# Fitting a minibinder to an exonuclease domain

How can a small protein cover a surface that mixes oily side chains with charged ones? Burying nonpolar groups is usually favorable, but polar groups that lose their water need new partners. This is the problem an exonuclease domain-containing protein from Oceanospirillales poses for an 82-residue helical minibinder.

Target sequence: MSDFWILDIEASGLSPVSYPIEIGLVNAEQEYQTLILPEESWVHWCLKAHELHGLSRQDLFDKGRPADEVAKELNRLLASATVYSDHEDWDSFWISRLFEAVSIEQKFHVAGLNTLLGGNKTSTFVTCFDELSQASSHRAHRALNDARIIHRAAILALNSDE

Starting binder: MTKYEKLDEEWKAFLKEFYLLVAKEEGIELEENLDEGIYNLGGKATSLHYAGYLPPRLREILLEGYKEAFEKLREIHKEELQ

Modelled complex:
């Protein structure tokens, strides 16, 4: 099977008190992107992360969607699928922050992309990812843009002879 | 200071000590911007496309730190929801 979901998440920072601010999902046929309106207690904000993704807290209040609507959409879109992440410890954590905040059961699973690639395809994935990232004119560290690059690199690695 | 802010401060302190440990043990030159180096190390060590950046022992120390921090967060969250 050559099709699979890639999940990427931008967050308020790399901290145990951080929260998800942007979700990107890509498979061969569909893309999904949303900003998330912060819950009242979601107040953490890392300036370093802001420098990377370019989003402000005001952007989230202006354009973000309610967390409960996002959680319901993810369950509807993904059902009981497994989605893959190149950063699964953080992405699993940020997904759990979302679903716990709104008391909705997460129906899909987040797995490490390495479980899909296997050991023999990981170095090829890294090479492809680096090349695609360098060629990209889009801002890195935006969830959908990053998810597209990860998905393309994974496809190239899976289809490679090495 | 809130319990969340205290946890975040403890986390930043952990990452700083971990970064210094990695630099010492691996002979890695500290980045000119120390805060950027600390942030990047935290992200790289848990990212697939930087797999192998740290020796397995050091990577495991970082991952255990993440797990402990997440467990503390969940404890604080339970206390605040009651």
């Amino acid at each position: 099977m050559s099709d699979f979901w890639i999940l990427d998440i931008e967050a308020s920072g790399l901290s145990p008190v951080s929260y998800p601010i942007e979700i990107g999902l890509v498979n061969a046929e569909q893309e999904y992107q949303t900003l998330i309106l912060p819950e009242e207690s979601w107040v953490h904000w890392c300036l370093k992360a802001h420098e990377l993704h370019g989003l402000s807290r005001q952007d989230l209040f202006d354009k973000g969607r309610p967390a409960d609507e996002v959680a319901k959409e993810l369950n509807r879109l993904l059902a009981s699928a497994t989605v893959y992440s190149d950063h699964e410890d953080w992405d699993s954590f940020w997904i759990s922050r979302l679903f716990e905040a709104v008391s909705i059961e997460q129906k899909f699973h987040v797995a490490g992309l390495n479980t899909l690639l296997g050991g023999n395809k990981t170095s090829t994935f890294v090479t492809c990812f680096d090349e695609l990232s360098q060629a990209s004119s889009h801002r890195a560290h935006r969830a959908l843009n990053d998810a597209r690059i990860i998905h393309r690199a994974a496809i190239l690695a899976l289809n490679s002879d090495e | 200071m809130t319990k969340y802010e205290k946890l975040d401060e403890e986390w930043k302190a952990f990452l700083k000590e971990f970064y210094l440990l990695v630099a010492k043990e691996e002979g890695i030159e500290l980045e000119e911007n120390l805060d950027e180096g600390i942030y990047n190390l935290g992200g790289k060590a848990t990212s697939l496309h930087y797999a192998g950046y740290l020796p397995p022992r050091l990577r495991e120390i970082l991952l255990e730190g993440y797990k402990e921090a997440f467990e503390k967060l969940r404890e604080i969250h339970k206390e605040e929801l009651q």

All structures and binding outcomes here are computed predictions, with no experimental measurements behind them. Each round makes a substitution in the running best, initially the starting binder.

## 1. L81K

Binder Leu81, in helix 3, has no steady target contact. Would L81K bind better or worse than the running best?

Neither; predicted binding is about the same. Lys81 also finds no lasting partner, which probably explains the indifference. The starting binder stays.

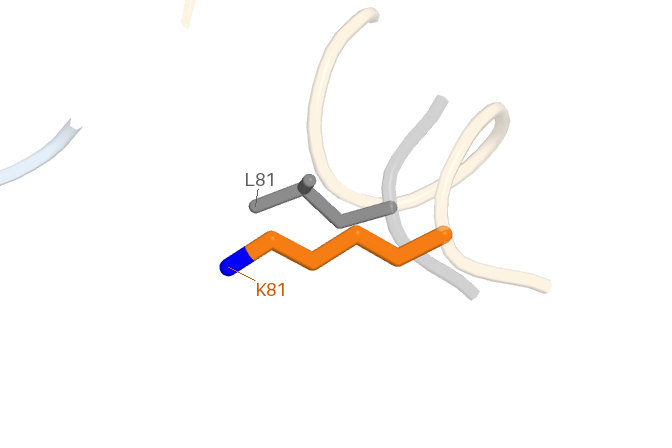
L81K, with the old side chain gray and the new one orange; target residues, blue in these close-ups, are too distant to appear here. Throughout, dashed lines are the polar contacts of just the one model drawn; the text follows the consensus of the predictions, so the two can differ.

## 2. E36D

Binder Glu36, in helix 2, forms a salt bridge with target Lys48. Does E36D leave binding intact?

Yes, predicted binding is essentially untouched. The shorter aspartate still meets Lys48 but loses the salt bridge, suggesting that this pairing contributes little. Glu36 stays.

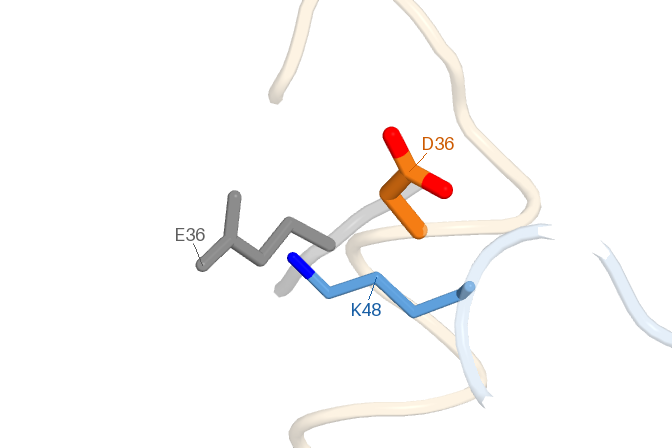
E36D beside target Lys48.

## 3. D8L

Binder Asp8, in helix 1, hydrogen-bonds to target Ser15 and rests against Val17. What happens to binding with D8L?

It is predicted to weaken. The variant cannot be placed reliably on the target, so its contacts are unknown. A plausible cause is that leucine's side chain cannot hydrogen-bond to Ser15.

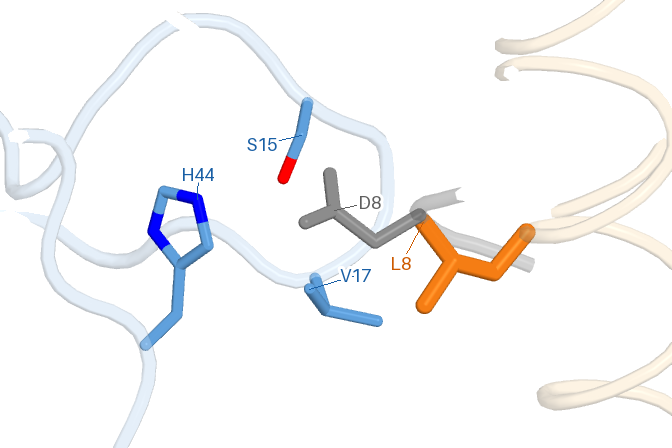
D8L with target Ser15, Val17 and His44.

## 4. H49R

Binder His49, in a loop, hydrogen-bonds to target Asp86 and lies against Phe125 and Phe129. Is binding impaired by H49R?

Not at all; predicted binding is greatly enhanced. Arg49 keeps the aromatic contacts and forms salt bridges with the target's Asp8, Asp86 and Asp146, plus a backbone hydrogen bond to Asp86. Its long, positively charged side chain seems well matched to this acidic cluster. H49R enters the running best.

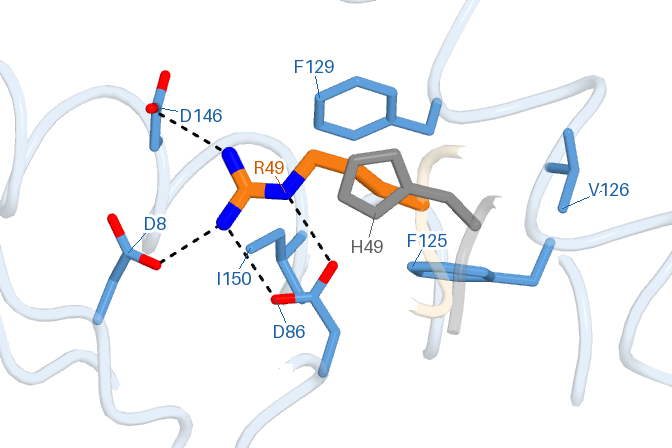
H49R among target Asp8, Asp86, Phe125, Phe129 and Asp146.

## 5. L81K

In the new running best, binder Leu81 touches target Glu100. Would L81K now hurt the binder's grip?

Yes, it is expected to weaken binding. Lys81 touches Glu100 without forming a salt bridge, while binder Arg74 loses its bridge to target Asp89 and binder His77 leaves target Ser96. Leucine may help seat this end of helix 3.

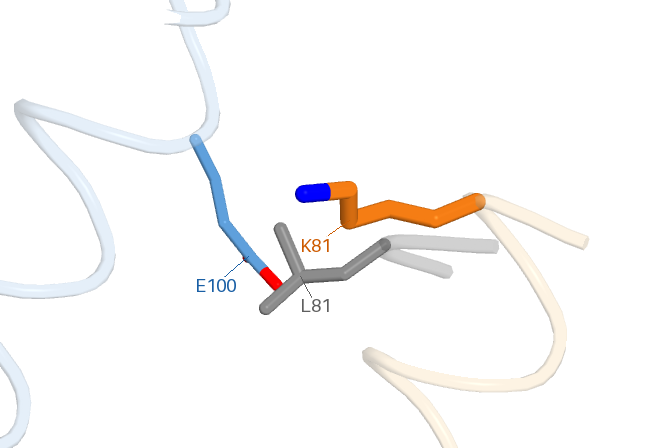
L81K beside target Glu100.

## 6. L48I

Binder Leu48, in the loop, nestles among target Asp86, Leu113, Asn114, Thr122 and Phe125. If L48I were the only difference from the running best, would binding remain the same?

No, it is predicted to decrease. Ile48 keeps the backbone-to-backbone hydrogen bond with Asp86 but loses Thr122. Branching nearer the backbone probably fills this pocket less well.

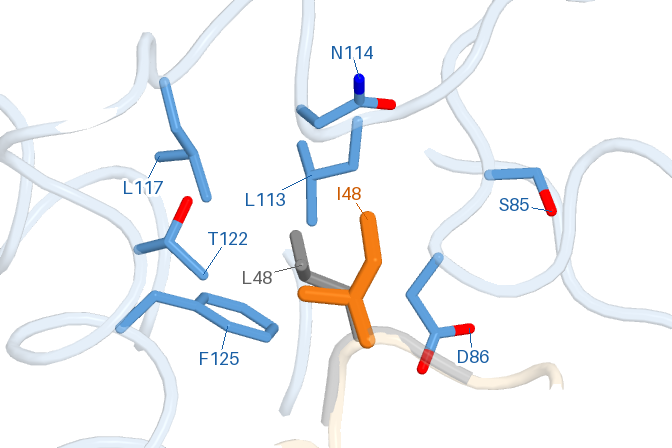
L48I among target Asp86, Leu113, Asn114, Thr122 and Phe125.

## 7. L81N

Binder Leu81 still leans on target Glu100. Would L81N bind better or worse than the running best?

Worse, by prediction. Asn81 makes no steady contact, and the bridge from binder Arg74 to target Asp89 disappears. The small polar side chain may support the helix end less well.

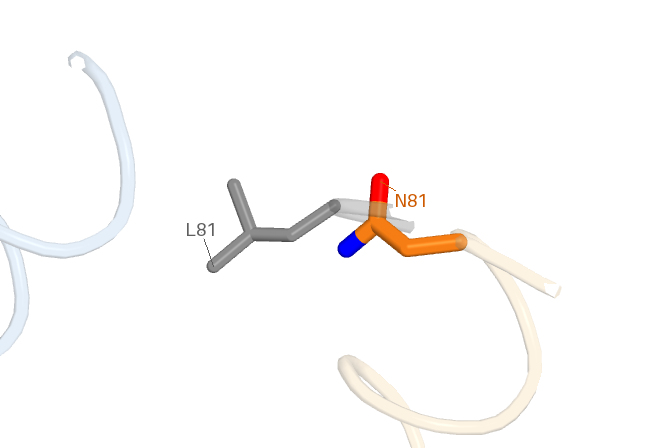
L81N, with the old binder laid onto the new pose and no target residue near enough to draw.

## 8. R49F

Binder Arg49 pairs with target Asp8, Asp86 and Asp146, beside Phe125 and Phe129. Does R49F leave binding intact?

No, it severely impairs predicted binding, and no trustworthy arrangement of the complex emerges. Phenylalanine might suit the aromatic neighbors, but probably leaves the acids without a partner.

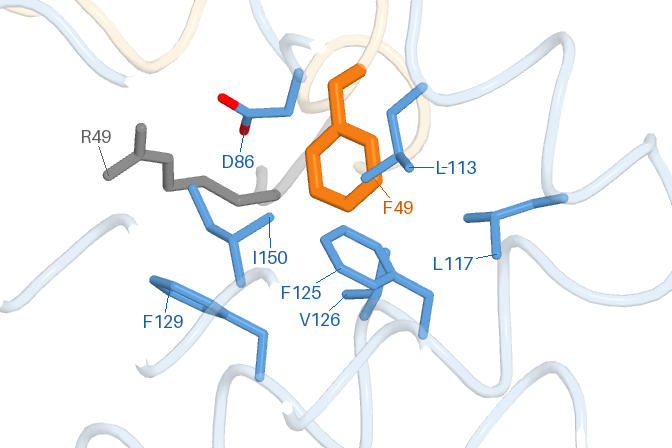
R49F laid onto the earlier design's pose, near target Asp86, Phe125 and Phe129.

## 9. G42Y

Binder Gly42, in helix 2, makes a backbone hydrogen bond to target Trp90. What happens to binding with G42Y?

Modelled binding gets weaker. Tyr42 contacts target Leu14 and Trp90, but the hydrogen bond is gone. The ring may be too bulky for this space.

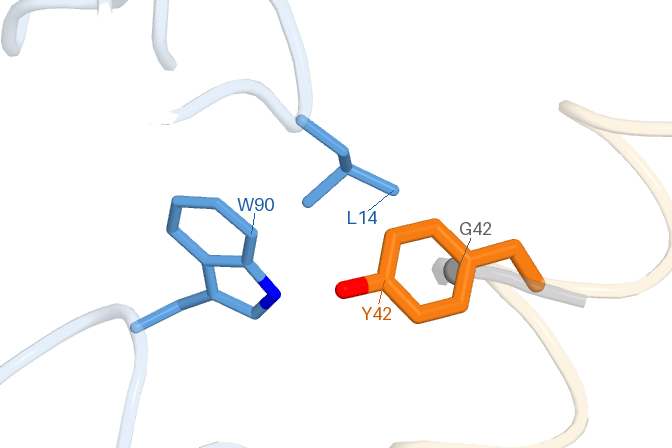
G42Y with target Leu14 and Trp90.

## 10. L81R

Binder Leu81 remains in contact with target Glu100. Is binding impaired by L81R?

Yes, the prediction is that it is impaired. Despite its opposite charge, Arg81 makes no lasting contact with Glu100. As with lysine and asparagine, losing leucine's nonpolar contact may be the cost.

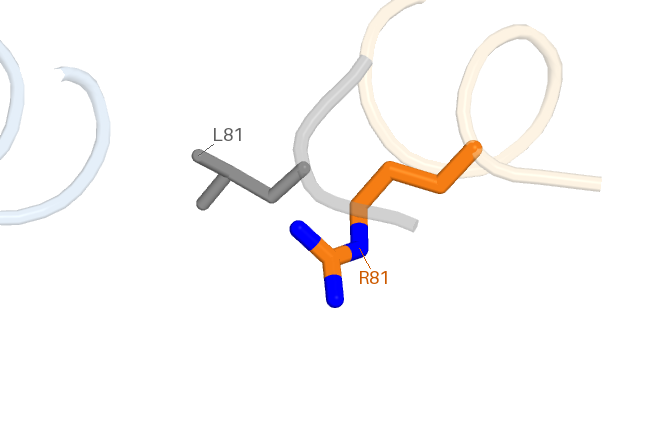
L81R, with the old binder laid onto the new pose and no target residue within drawing range.

## 11. G42V

Binder Gly42 offers target Trp90 a backbone hydrogen bond but has no side chain. Would G42V hurt the binder's grip?

No, it is predicted to improve it. Val42 settles against target Leu14, whose backbone gains a hydrogen bond from binder Trp11. Compact nonpolar bulk apparently fits where tyrosine does not, outweighing the loss of the Trp90 bond and of binder Arg49's bridge to target Asp8. G42V is carried forward.

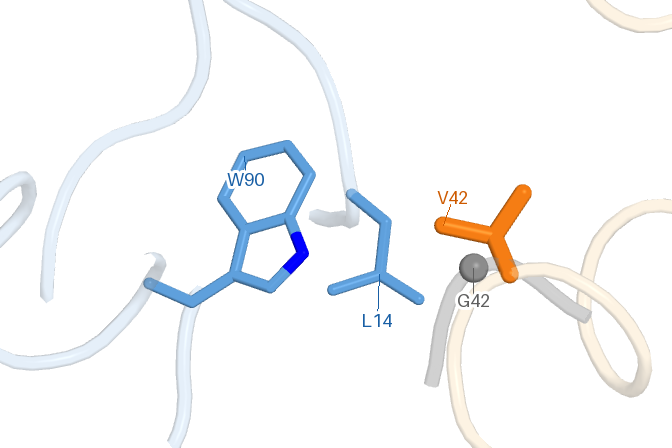
G42V with target Leu14 and Trp90.

## 12. R59L

Binder Arg59, in helix 3, only grazes target Asp89. With R59L as the sole difference, would binding remain the same?

Yes, computed binding stays about level. Leu59 has no steady target contact, and there is probably little to lose. Arg59 stays.

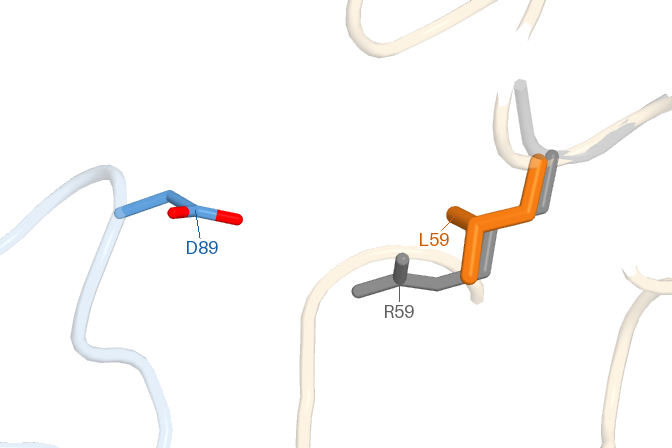
R59L near target Asp89.

## 13. W11I

Binder Trp11, in helix 1, hydrogen-bonds to the backbone of target Leu14 and touches Ser15, Pro16 and Trp90. Would W11I bind better or worse than the running best?

Far worse, by prediction. Ile11 reaches only Pro16, and binder Ala69 and Phe70 lose contact with that proline. Although binder Arg49 regains salt bridges, they apparently cannot make up for tryptophan's broad ring and hydrogen-bond donor.

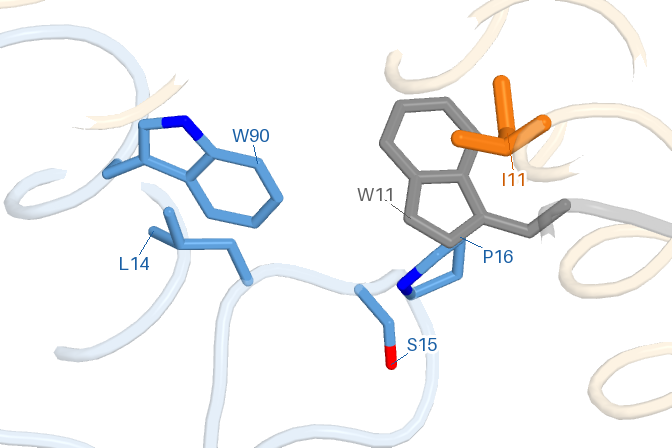
W11I with target Leu14, Ser15, Pro16 and Trp90.

## 14. Y66M

Binder Tyr66, in helix 3, lies against target Trp90. Does Y66M leave binding intact?

Yes, and predicted binding improves greatly. Met66 keeps the Trp90 contact and binder Val42 joins it. Target Glu100 gains a salt bridge from binder Arg74 and a hydrogen bond to its backbone from binder His77. Flexible methionine may let the helices settle more closely. Y66M joins the running best.

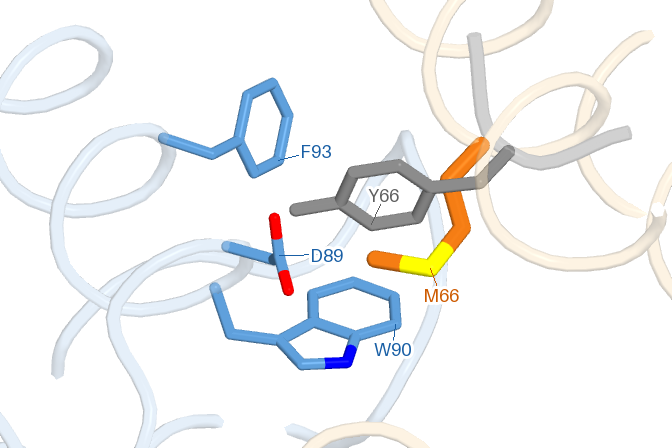
Y66M with target Asp89, Trp90 and Phe93.

## 15. Y4I

Binder Tyr4, in helix 1, touches target Val17. What happens to binding with Y4I?

Very little; the prediction is roughly unchanged, although some polar contacts elsewhere lapse. Ile4 also touches Val17, suggesting that nonpolar surface is enough here. Tyr4 stays.

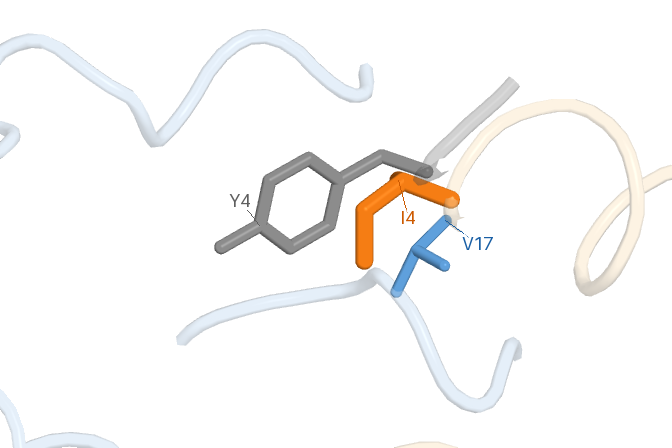
Y4I beside target Val17.

## 16. R49W

Binder Arg49 now bridges to target Asp86 and touches Phe129. Is binding impaired by R49W?

Yes, modelled binding is impaired. Trp49 contacts target Asp86, Phe125 and Phe129 but cannot form a salt bridge, and binder Thr46 loses its hydrogen bonds to target His87. Charge again seems to matter more than aromatic surface.

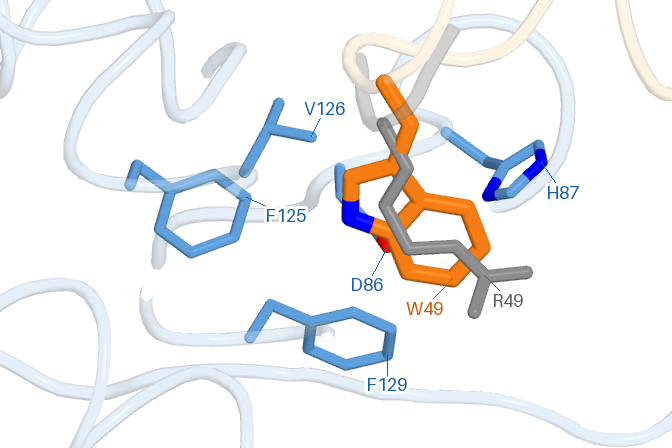
R49W among target Asp86, His87, Phe125 and Phe129.

## 17. D8H

Binder Asp8 hydrogen-bonds to target Ser15 and meets Val17. Would D8H hurt the binder's grip?

No, binding is expected to hold steady. His8 preserves both contacts. Taken with D8L, this suggests that hydrogen bonding matters here more than negative charge. The aspartate stays.

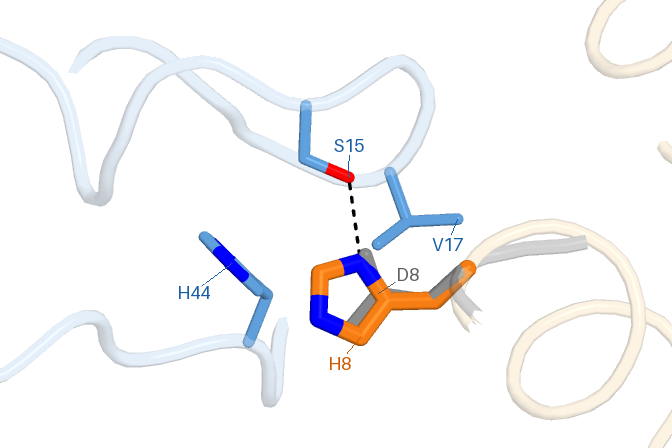
D8H with target Ser15, Val17 and His44.

## 18. G43Y

Binder Gly43, in helix 2, just brushes target Leu14 and His87. If G43Y were the only change, would binding remain the same?

Yes, it is predicted to stay about the same. Tyr43 reaches target His87 and His141, while binder His77 loses its close fit against target Glu100, so gain and loss may cancel. Gly43 stays.

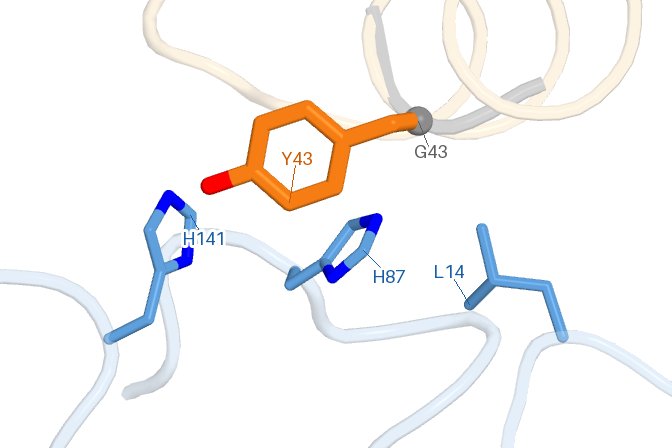
G43Y with target Leu14, His87 and His141.

## What this target wants

The best design of the series is G42V+H49R+Y66M, predicted to bind far better than the start and with a confidently modelled interface.

Final binder: MTKYEKLDEEWKAFLKEFYLLVAKEEGIELEENLDEGIYNLVGKATSLRYAGYLPPRLREILLEGMKEAFEKLREIHKEELQ

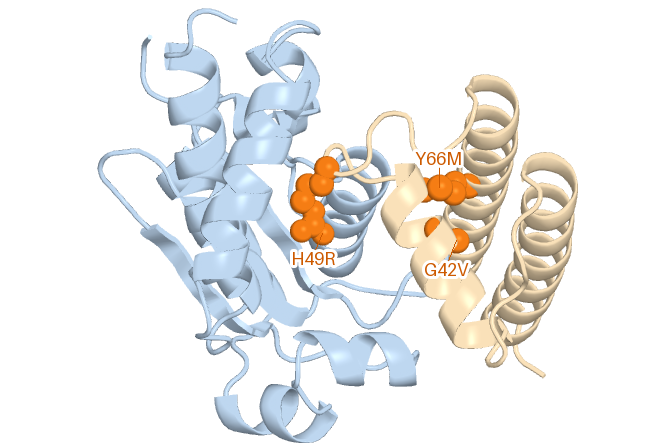
The final complex, with the target pale blue, the binder pale orange and the side chains of G42V+H49R+Y66M as orange spheres.

In the binder's loop, the predictions favor arginine at 49, facing target Asp86 and its acidic neighbors, and leucine at 48 for the adjoining pocket. Around target Leu14, Pro16 and Trp90, they favor tryptophan at binder position 11, compact valine at 42 and flexible methionine at 66. Binder position 8 appears to need a hydrogen-bonding partner for target Ser15, and position 81 prefers leucine when it reaches target Glu100. Binder Tyr39, Thr46, Phe70 and Leu73 also line the interface, but their preferences are untested.

The predictions disfavor aromatic rings at binder position 49, isoleucine at 11 or 48, tyrosine at 42, leucine at 8 and, once it touches the target, polar replacements at 81. The substitutions tried at 4, 36, 43 and 59 make little difference. Added contact alone is a poor guide: the favored side chains appear to match their surroundings in size, shape and charge.